# Editing a minibinder against the HrcA C-terminal domain

The target was a gammaproteobacterial protein containing the C-terminal domain of the heat-inducible transcription repressor HrcA: MNRVIQEAISLARQAFDDRVASENNLMISGEEQLIDIPDLSNNETLRRLLGSFKTKQDLLDLLERSLGIEGIKIFIGEESGYKAFADCSVVTAPFCREGERVGTLGVVGPTRMDYEGIIPIVDITARLLSNALSS

The starting design was a 67-residue minibinder: MSKKKKKGFYLVINYDENLPINKGKSIEEIREMLEEELEEFDDLSEEEKKILLPPLMEILEKIFKNN

Structure prediction before any mutation:
């Protein structure tokens, strides 16, 4: 019955104890440019899903768990462990700064996305991001 | 404009926003560097390169603003 209160306490504790891993560290990009791409007829569903506070928390947790994994990881639907992603897939790769892993890149799309095409994109994007950060 | 292309996606990043920025390059210089690196990649089509660069630049701009 006090789930809302307990959730608020949990969120405040996280903001206090683990500010670096809070939603301030989560960036979502591509939303505006995806609107102009014809293949995104279901973009509204994904935009609404990614706008949810609970979904952002789950996504942040997923990306943080993936930070300890070398290479590309694919989470299809409920394989992520989160019901919010039952209709989505997340493909992750770590990125580095001067040889040190400092974050996780992910691509979120529908479960039917073209994994063969997405994996090279995730790989290359992580490498480009690492290069830009390392100078 | 062909609609036979790949399905869309969202780029998401978890990173430490307190990371020092690259003070030796402007954001435009980084864009040019990334464009050159993308041109050398044979694994991506020209359409994929065009779709990838804008979201990546948006993320980098935000990281560099948090200097």
């Amino acid at each position: 019955m006090n789930r809302v209160i307990q959730e608020a306490i949990s969120l405040a504790r996280q903001a206090f104890d683990d500010r670096v891993a809070s939603e301030n560290n989560l960036m979502i990009s591509g939303e505006e440019q995806l609107i102009d791409i014809p293949d995104l007829s279901n973009n509204e569903t994904l935009r609404r899903l990614l706008g949810s506070f609970k979904t952002k928390q789950d996504l942040l947790d997923l990306l943080e768990r993936s930070l300890g994994i070398e290479g590309i990881k694919i989470f299809i639907g409920e394989e992520s462990g989160y019901k919010a992603f039952a209709d989505c897939s997340v493909v992750t790769a770590p990125f580095c700064r001067e040889g040190e892993r400092v974050g996780t890149l992910g691509v979120v799309g529908p479960t039917r996305m073209d994994y063969e095409g997405i994996i090279p994109i995730v790989d290359i994007t992580a490498r480009l991001l690492s290069n830009a950060l390392s100078s | 404009m062909s609609k036979k292309k790949k399905k869309g996606f969202y780029l998401v990043i978890n990173y430490d926003e307190n990371l020092p920025i690259n003070k030796g390059k402007s954001i435009e210089e980084i864009r040019e560097m990334l464009e050159e690196e993308l041109e050398e990649f044979d694994d991506l089509s020209e359409e994929e390169k065009k779709i990838l660069l804008p979201p990546l630049m948006e993320i980098l701009e935000k990281i560099f603003k948090n200097n």

The site had two parts. Binder residues 10 to 14 formed a strand between two target strands, hydrogen-bonding to the backbone of target M27 and S29 on one side and T104, G106 and V108 on the other. The binder's two helices and their connecting loop covered the target helix bearing I121, I124, T125, L128 and L129. Every structure and binding effect described here was computed, and none was measured.

## Trial 1: D16P/L44N

D16P/L44N was predicted to leave binding about the same, so the starting design stayed. Proline settled against target V102, which the aspartate had only grazed, while asparagine gave up the leucine's packing on target I121 and I124. A gain may have offset a loss, but the edits were not separated.

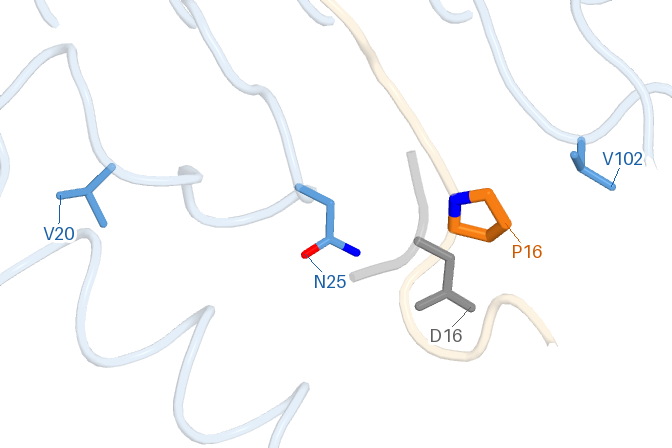
D16P, with the old side chain in gray, the new one in orange, and target V20, N25 and V102 in blue. Only one of the repeated predictions is pictured each time, with dashes for its possible hydrogen bonds; some don't hold up in repeat predictions, and the text doesn't count them.

## Trial 2: E17P

According to the model, E17P likely enhanced binding, and it became the best design so far. The loop glutamate had hardly reached target N24 and N25, whereas proline rested on N25. Proline also restricts the backbone, which may have steadied the loop beyond the binder's strand.

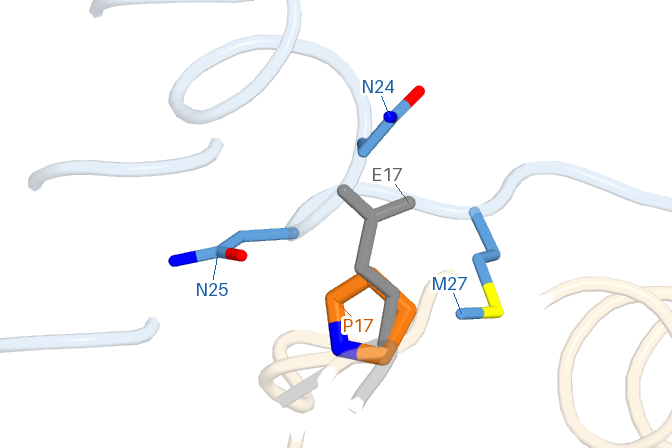
E17P with target N24, N25 and M27.

## Trial 3: L11K

For the L11K variant, predicted binding strength shrank sharply, and the edit was dropped. The strand leucine had lain against target L105 and T125; with lysine, the binder could not be placed reliably. The cost of burying a charge on that largely nonpolar surface is a plausible cause.

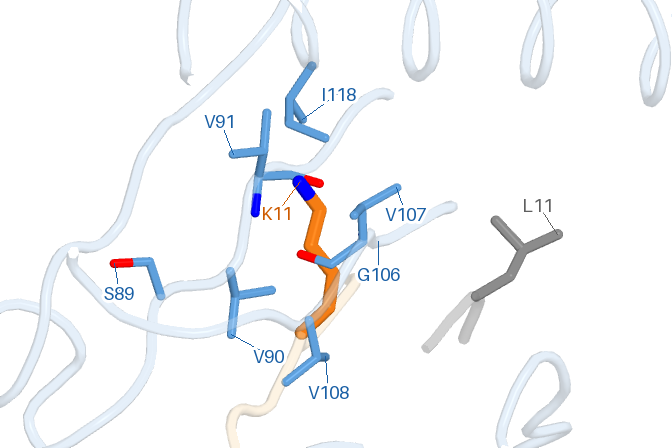
L11K, laid onto the earlier design's pose, with target G106, V107, V108 and I118.

## Trial 4: L11R

L11R made the binder bind worse in the model, so leucine stayed. Arginine kept the backbone hydrogen bond to target S29 but lost the packing on L105 and T125. Strand pairing alone apparently could not make up for a long, charged side chain here.

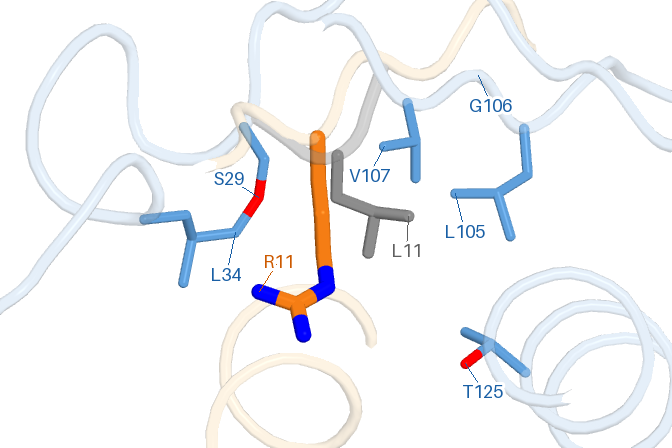
L11R with target S29, L105, V107 and T125.

## Trial 5: Y10F/V12I

The computed binding outlook for Y10F/V12I was neutral, and the pair was not kept. Phenylalanine still met target I28 and L50, isoleucine still met target L59 and L63, and both retained their backbone hydrogen bonds. This hydrophobic face seemed to tolerate conservative changes, with no evident need for the tyrosine hydroxyl.

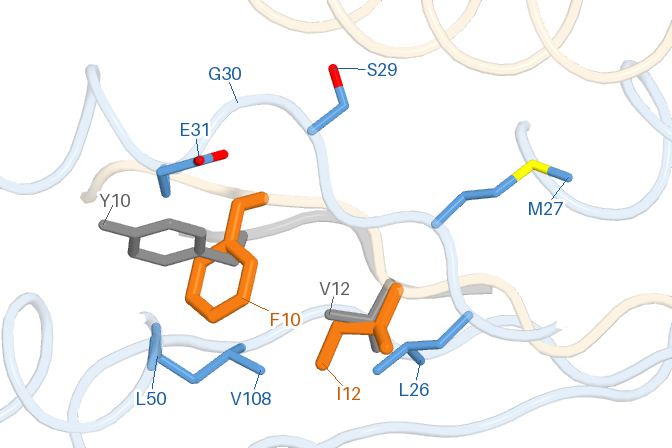
Y10F/V12I with target L26, G30, E31, L50 and V108.

## Trial 6: P55F

Put simply, P55F was predicted to make the binder stick far more tightly, and it joined E17P in the best design so far. Proline, in the binder's second helix, had contacted only target S29. Phenylalanine lost a backbone hydrogen bond there but spread across target M27, S29, L105 and T125. The ring probably filled space between the target's sheet and helix, and removing proline may also have suited the binder's helix.

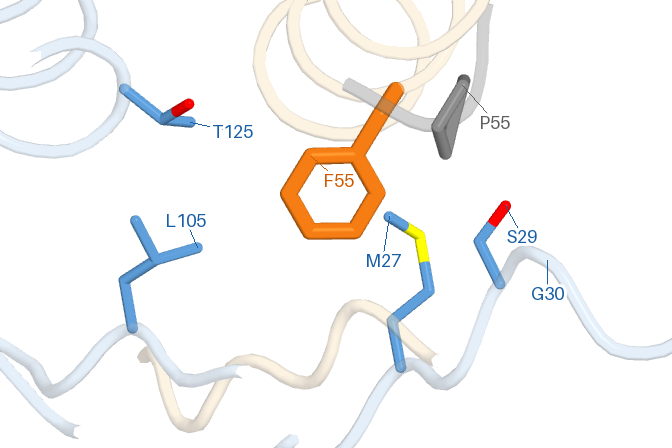
P55F with target M27, S29, L105 and T125.

## Trial 7: L11K

L11K, now alongside binder F55, greatly impaired predicted binding and was dropped again. This time the binder docked and kept the backbone bond to target S29, but binder F9, L44 and E48 all lost contact with target I121. The charge may have disturbed the surrounding hydrophobic packing.

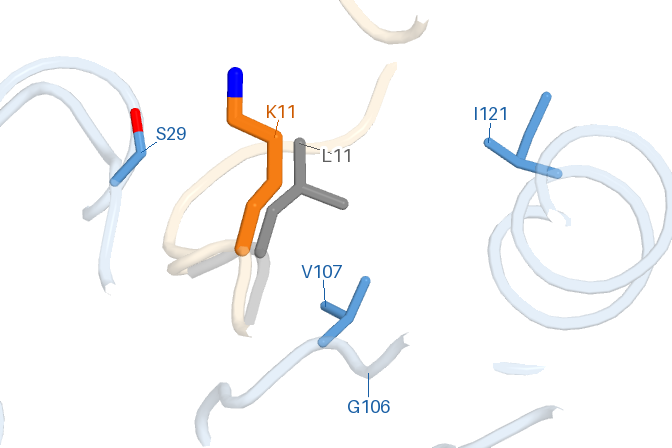
L11K with target S29, G106, V107 and I121.

## Trial 8: Y15L

From what the model said, Y15L likely diminished binding a great deal, so tyrosine stayed. Sitting just past the binder's strand, leucine preserved both the backbone bond to target N25 and the contact with target F95, although binder F55 parted from target M27. These contacts do not explain so large a drop; perhaps an aromatic ring fitted F95 better.

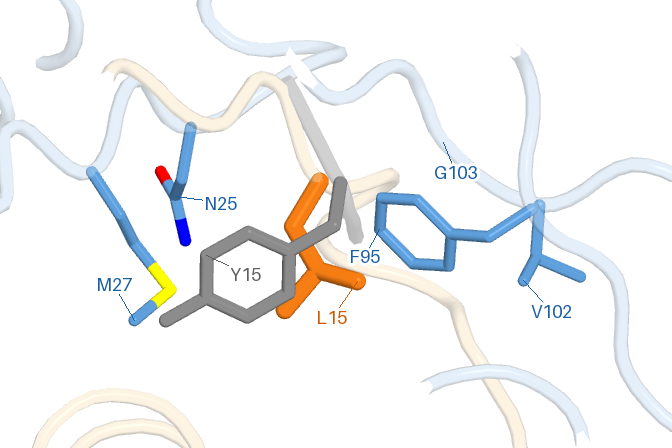
Y15L with target N25, M27 and F95.

## Trial 9: L56F

With L56F, computed binding strength fell steeply, and the edit was discarded. From the binder's second helix, leucine had nestled among target T125, L128 and L129. The variant had no dependable bound arrangement, suggesting that a larger, rigid ring did not fit between the helices.

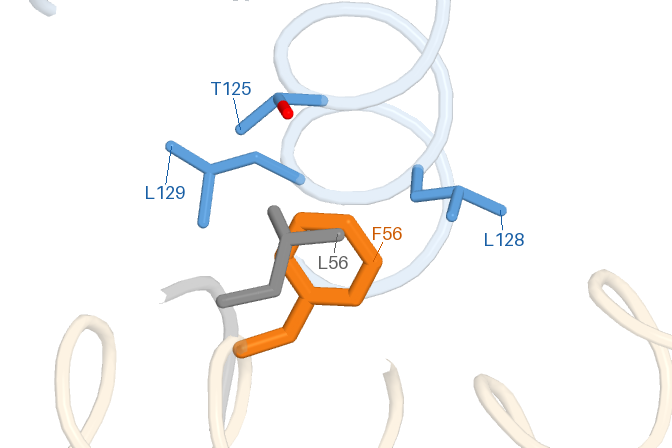
L56F with target T125, L128 and L129.

## Trial 10: P17D/M33F

P17D/M33F gave a binder expected to bind far worse, and neither edit was kept. Binder P17 had by now only brushed target N24 and N25, while M33, in the binder's first helix, had leaned on target A132. The variant's placement was uncertain. A looser loop or a crowding ring could have been responsible, but the pair left that open.

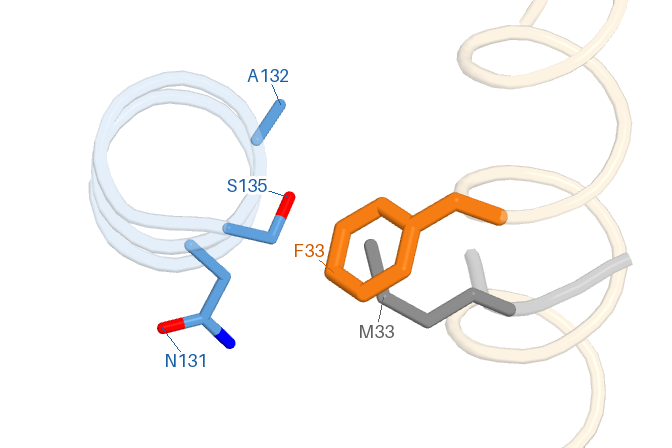
M33F with target N131, A132 and S135.

## Trial 11: K6L/L34M

For K6L/L34M, the predicted outlook was strongly negative, and the best design so far stood. The loop lysine had skimmed target Q33 and I37, whereas leucine moved onto target I121. Methionine at binder position 34 kept the contact with target L128. Binder F9 and E48 lost their hold on target I121, so the new leucine may have displaced them, though neither edit was tested alone.

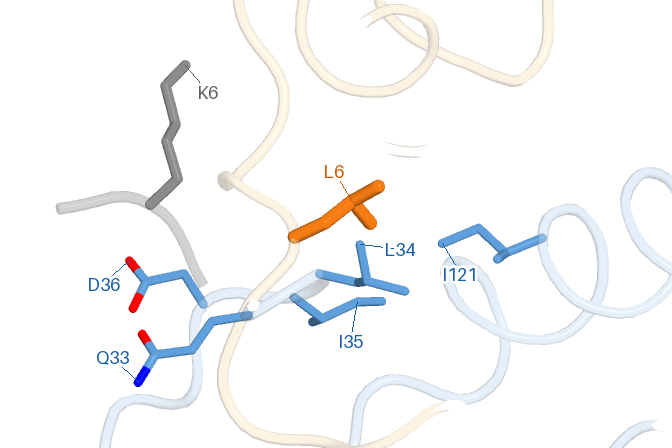
K6L, with the old binder laid onto the new pose, beside target Q33, L34 and I121.

## Trial 12: F41H/L52I

In short, F41H/L52I made the modelled binder stick more tightly, and both edits were carried forward. Histidine, in the loop between the binder's helices, kept target I124 but let go of L128. Isoleucine, in the second helix, kept target I121 and added T125. Its branched shape may have fitted that surface better, but the gain belongs to the pair.

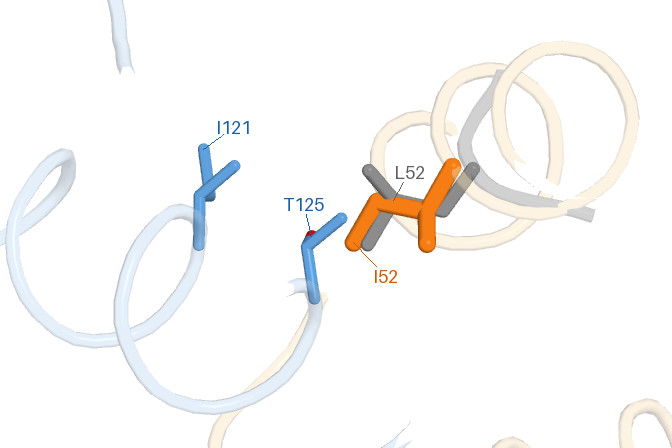
L52I with target I121 and T125.

## Trial 13: I13A

I13A did not appreciably move predicted binding and was not adopted. Alanine lost side-chain packing on target M27 and F95, yet still touched L105 and bonded to the M27 backbone. New contacts from binder L19 and K25 may have compensated, or this strand position may depend mostly on its backbone.

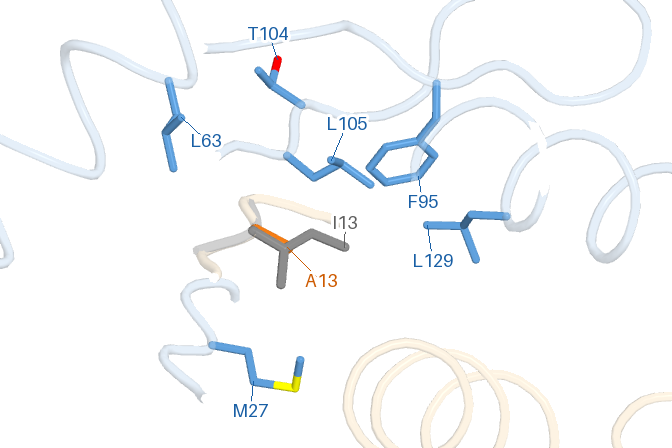
I13A with target M27, F95 and L105.

## Trial 14: K3F

By the model's account, K3F likely had no effect on binding, and lysine stayed. Neither residue made a lasting target contact from this spot near the binder's N-terminus, so the added hydrophobic surface apparently went unused.

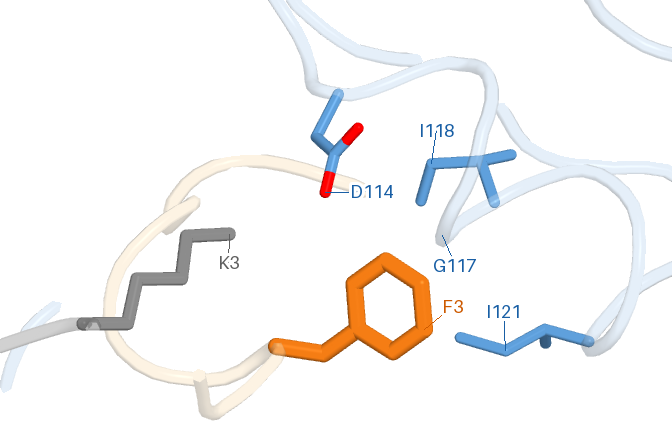
K3F, with the old binder laid onto the new pose, and target D114, G117, I118 and I121.

## Trial 15: F9V

For the F9V variant, predicted binding strength persisted, and the edit was not taken up. Just ahead of the binder's strand, valine kept target V107 and I118 while trading I121 for G109 and M113. A smaller nonpolar side chain seemed sufficient here.

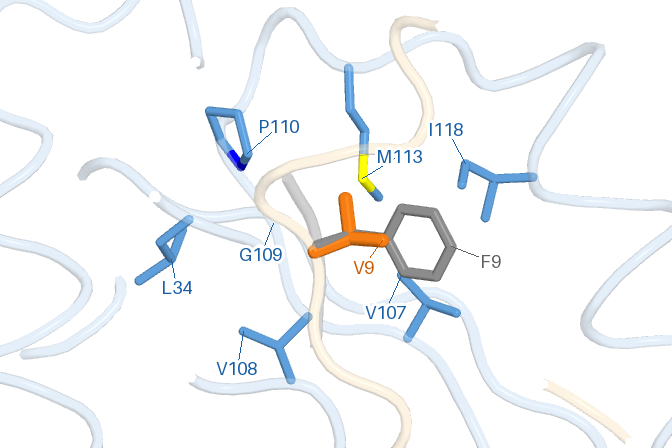
F9V with target V107, G109, M113 and I118.

## Trial 16: F9Y/L56A

F9Y/L56A made the binder bind far worse in the prediction and was set aside. Tyrosine made the same packing contacts as valine had, adding a hydrogen bond to the backbone of target D114. Alanine kept target L128 but lost T125 and L129. A gap left between the helices is a reasonable explanation, although neither edit was isolated.

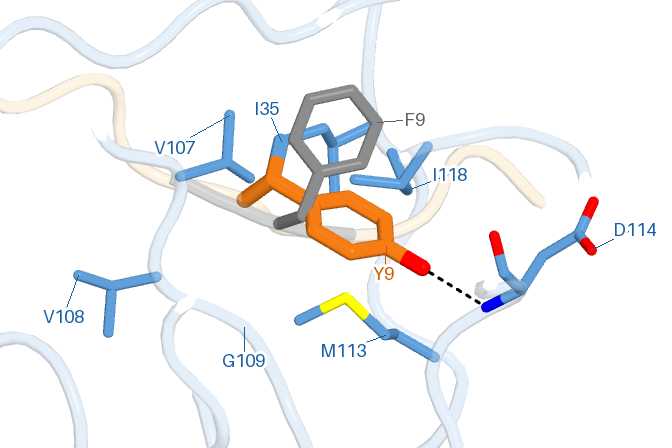
F9Y with target V107, M113, D114 and I118.

## Trial 17: I13V

The modelled outlook for I13V was neutral, so isoleucine stayed. Valine retained the backbone bond to target M27 and the packing on M27, F95 and L105. As with alanine, trimming this side chain appeared to cost little.

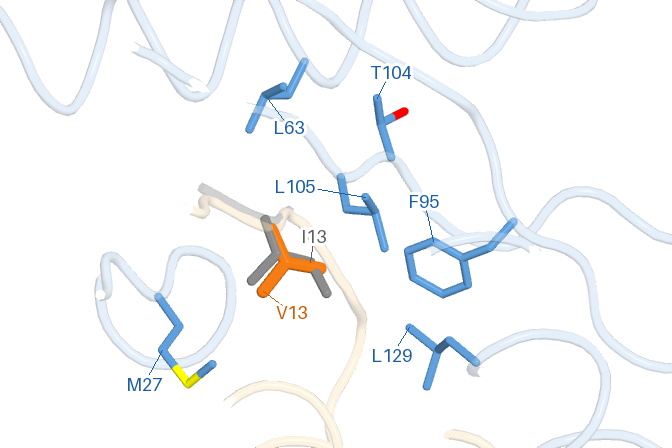
I13V with target M27, F95 and L105.

## The final design

The overall best carried E17P/F41H/L52I/P55F. It was predicted to bind far better than the start, with a confidently modelled interface.

Its sequence was: MSKKKKKGFYLVINYDPNLPINKGKSIEEIREMLEEELEEHDDLSEEEKKIILPFLMEILEKIFKNN

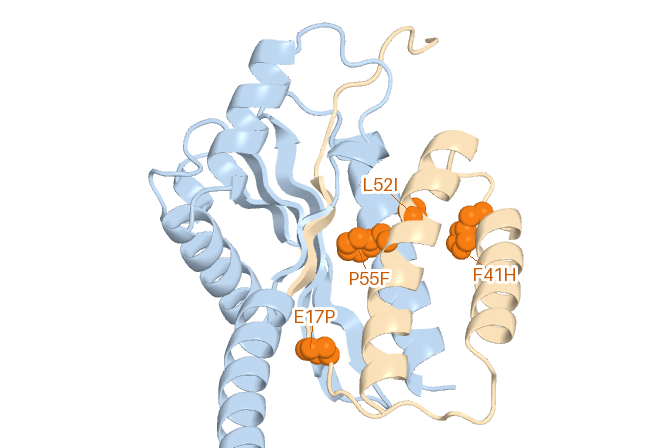
The final complex, with the target pale blue, the binder pale orange, and the E17P, F41H, L52I and P55F side chains as orange spheres.

## What this target wants from a binder

The predictions favor a binder strand paired with both target strands, together with close hydrophobic packing along the target helix from I121 to L129. On the binder, they favor phenylalanine at 55 to bridge the target's sheet and helix, leucine at 11 and 56, tyrosine at 15, proline at 17, and histidine at 41 combined with isoleucine at 52. Binder positions 9, 10, 12 and 13 accepted other nonpolar side chains without gain.

The predictions argue against a positive charge at binder position 11, leucine in place of the ring at 15, and a bulkier side chain at 56. Shrinking position 56 also looks risky, though that evidence came from a paired edit. Added hydrophobic bulk was no general remedy: it did nothing at binder position 3, and helped most clearly at 55, where it met target M27, S29 and T125.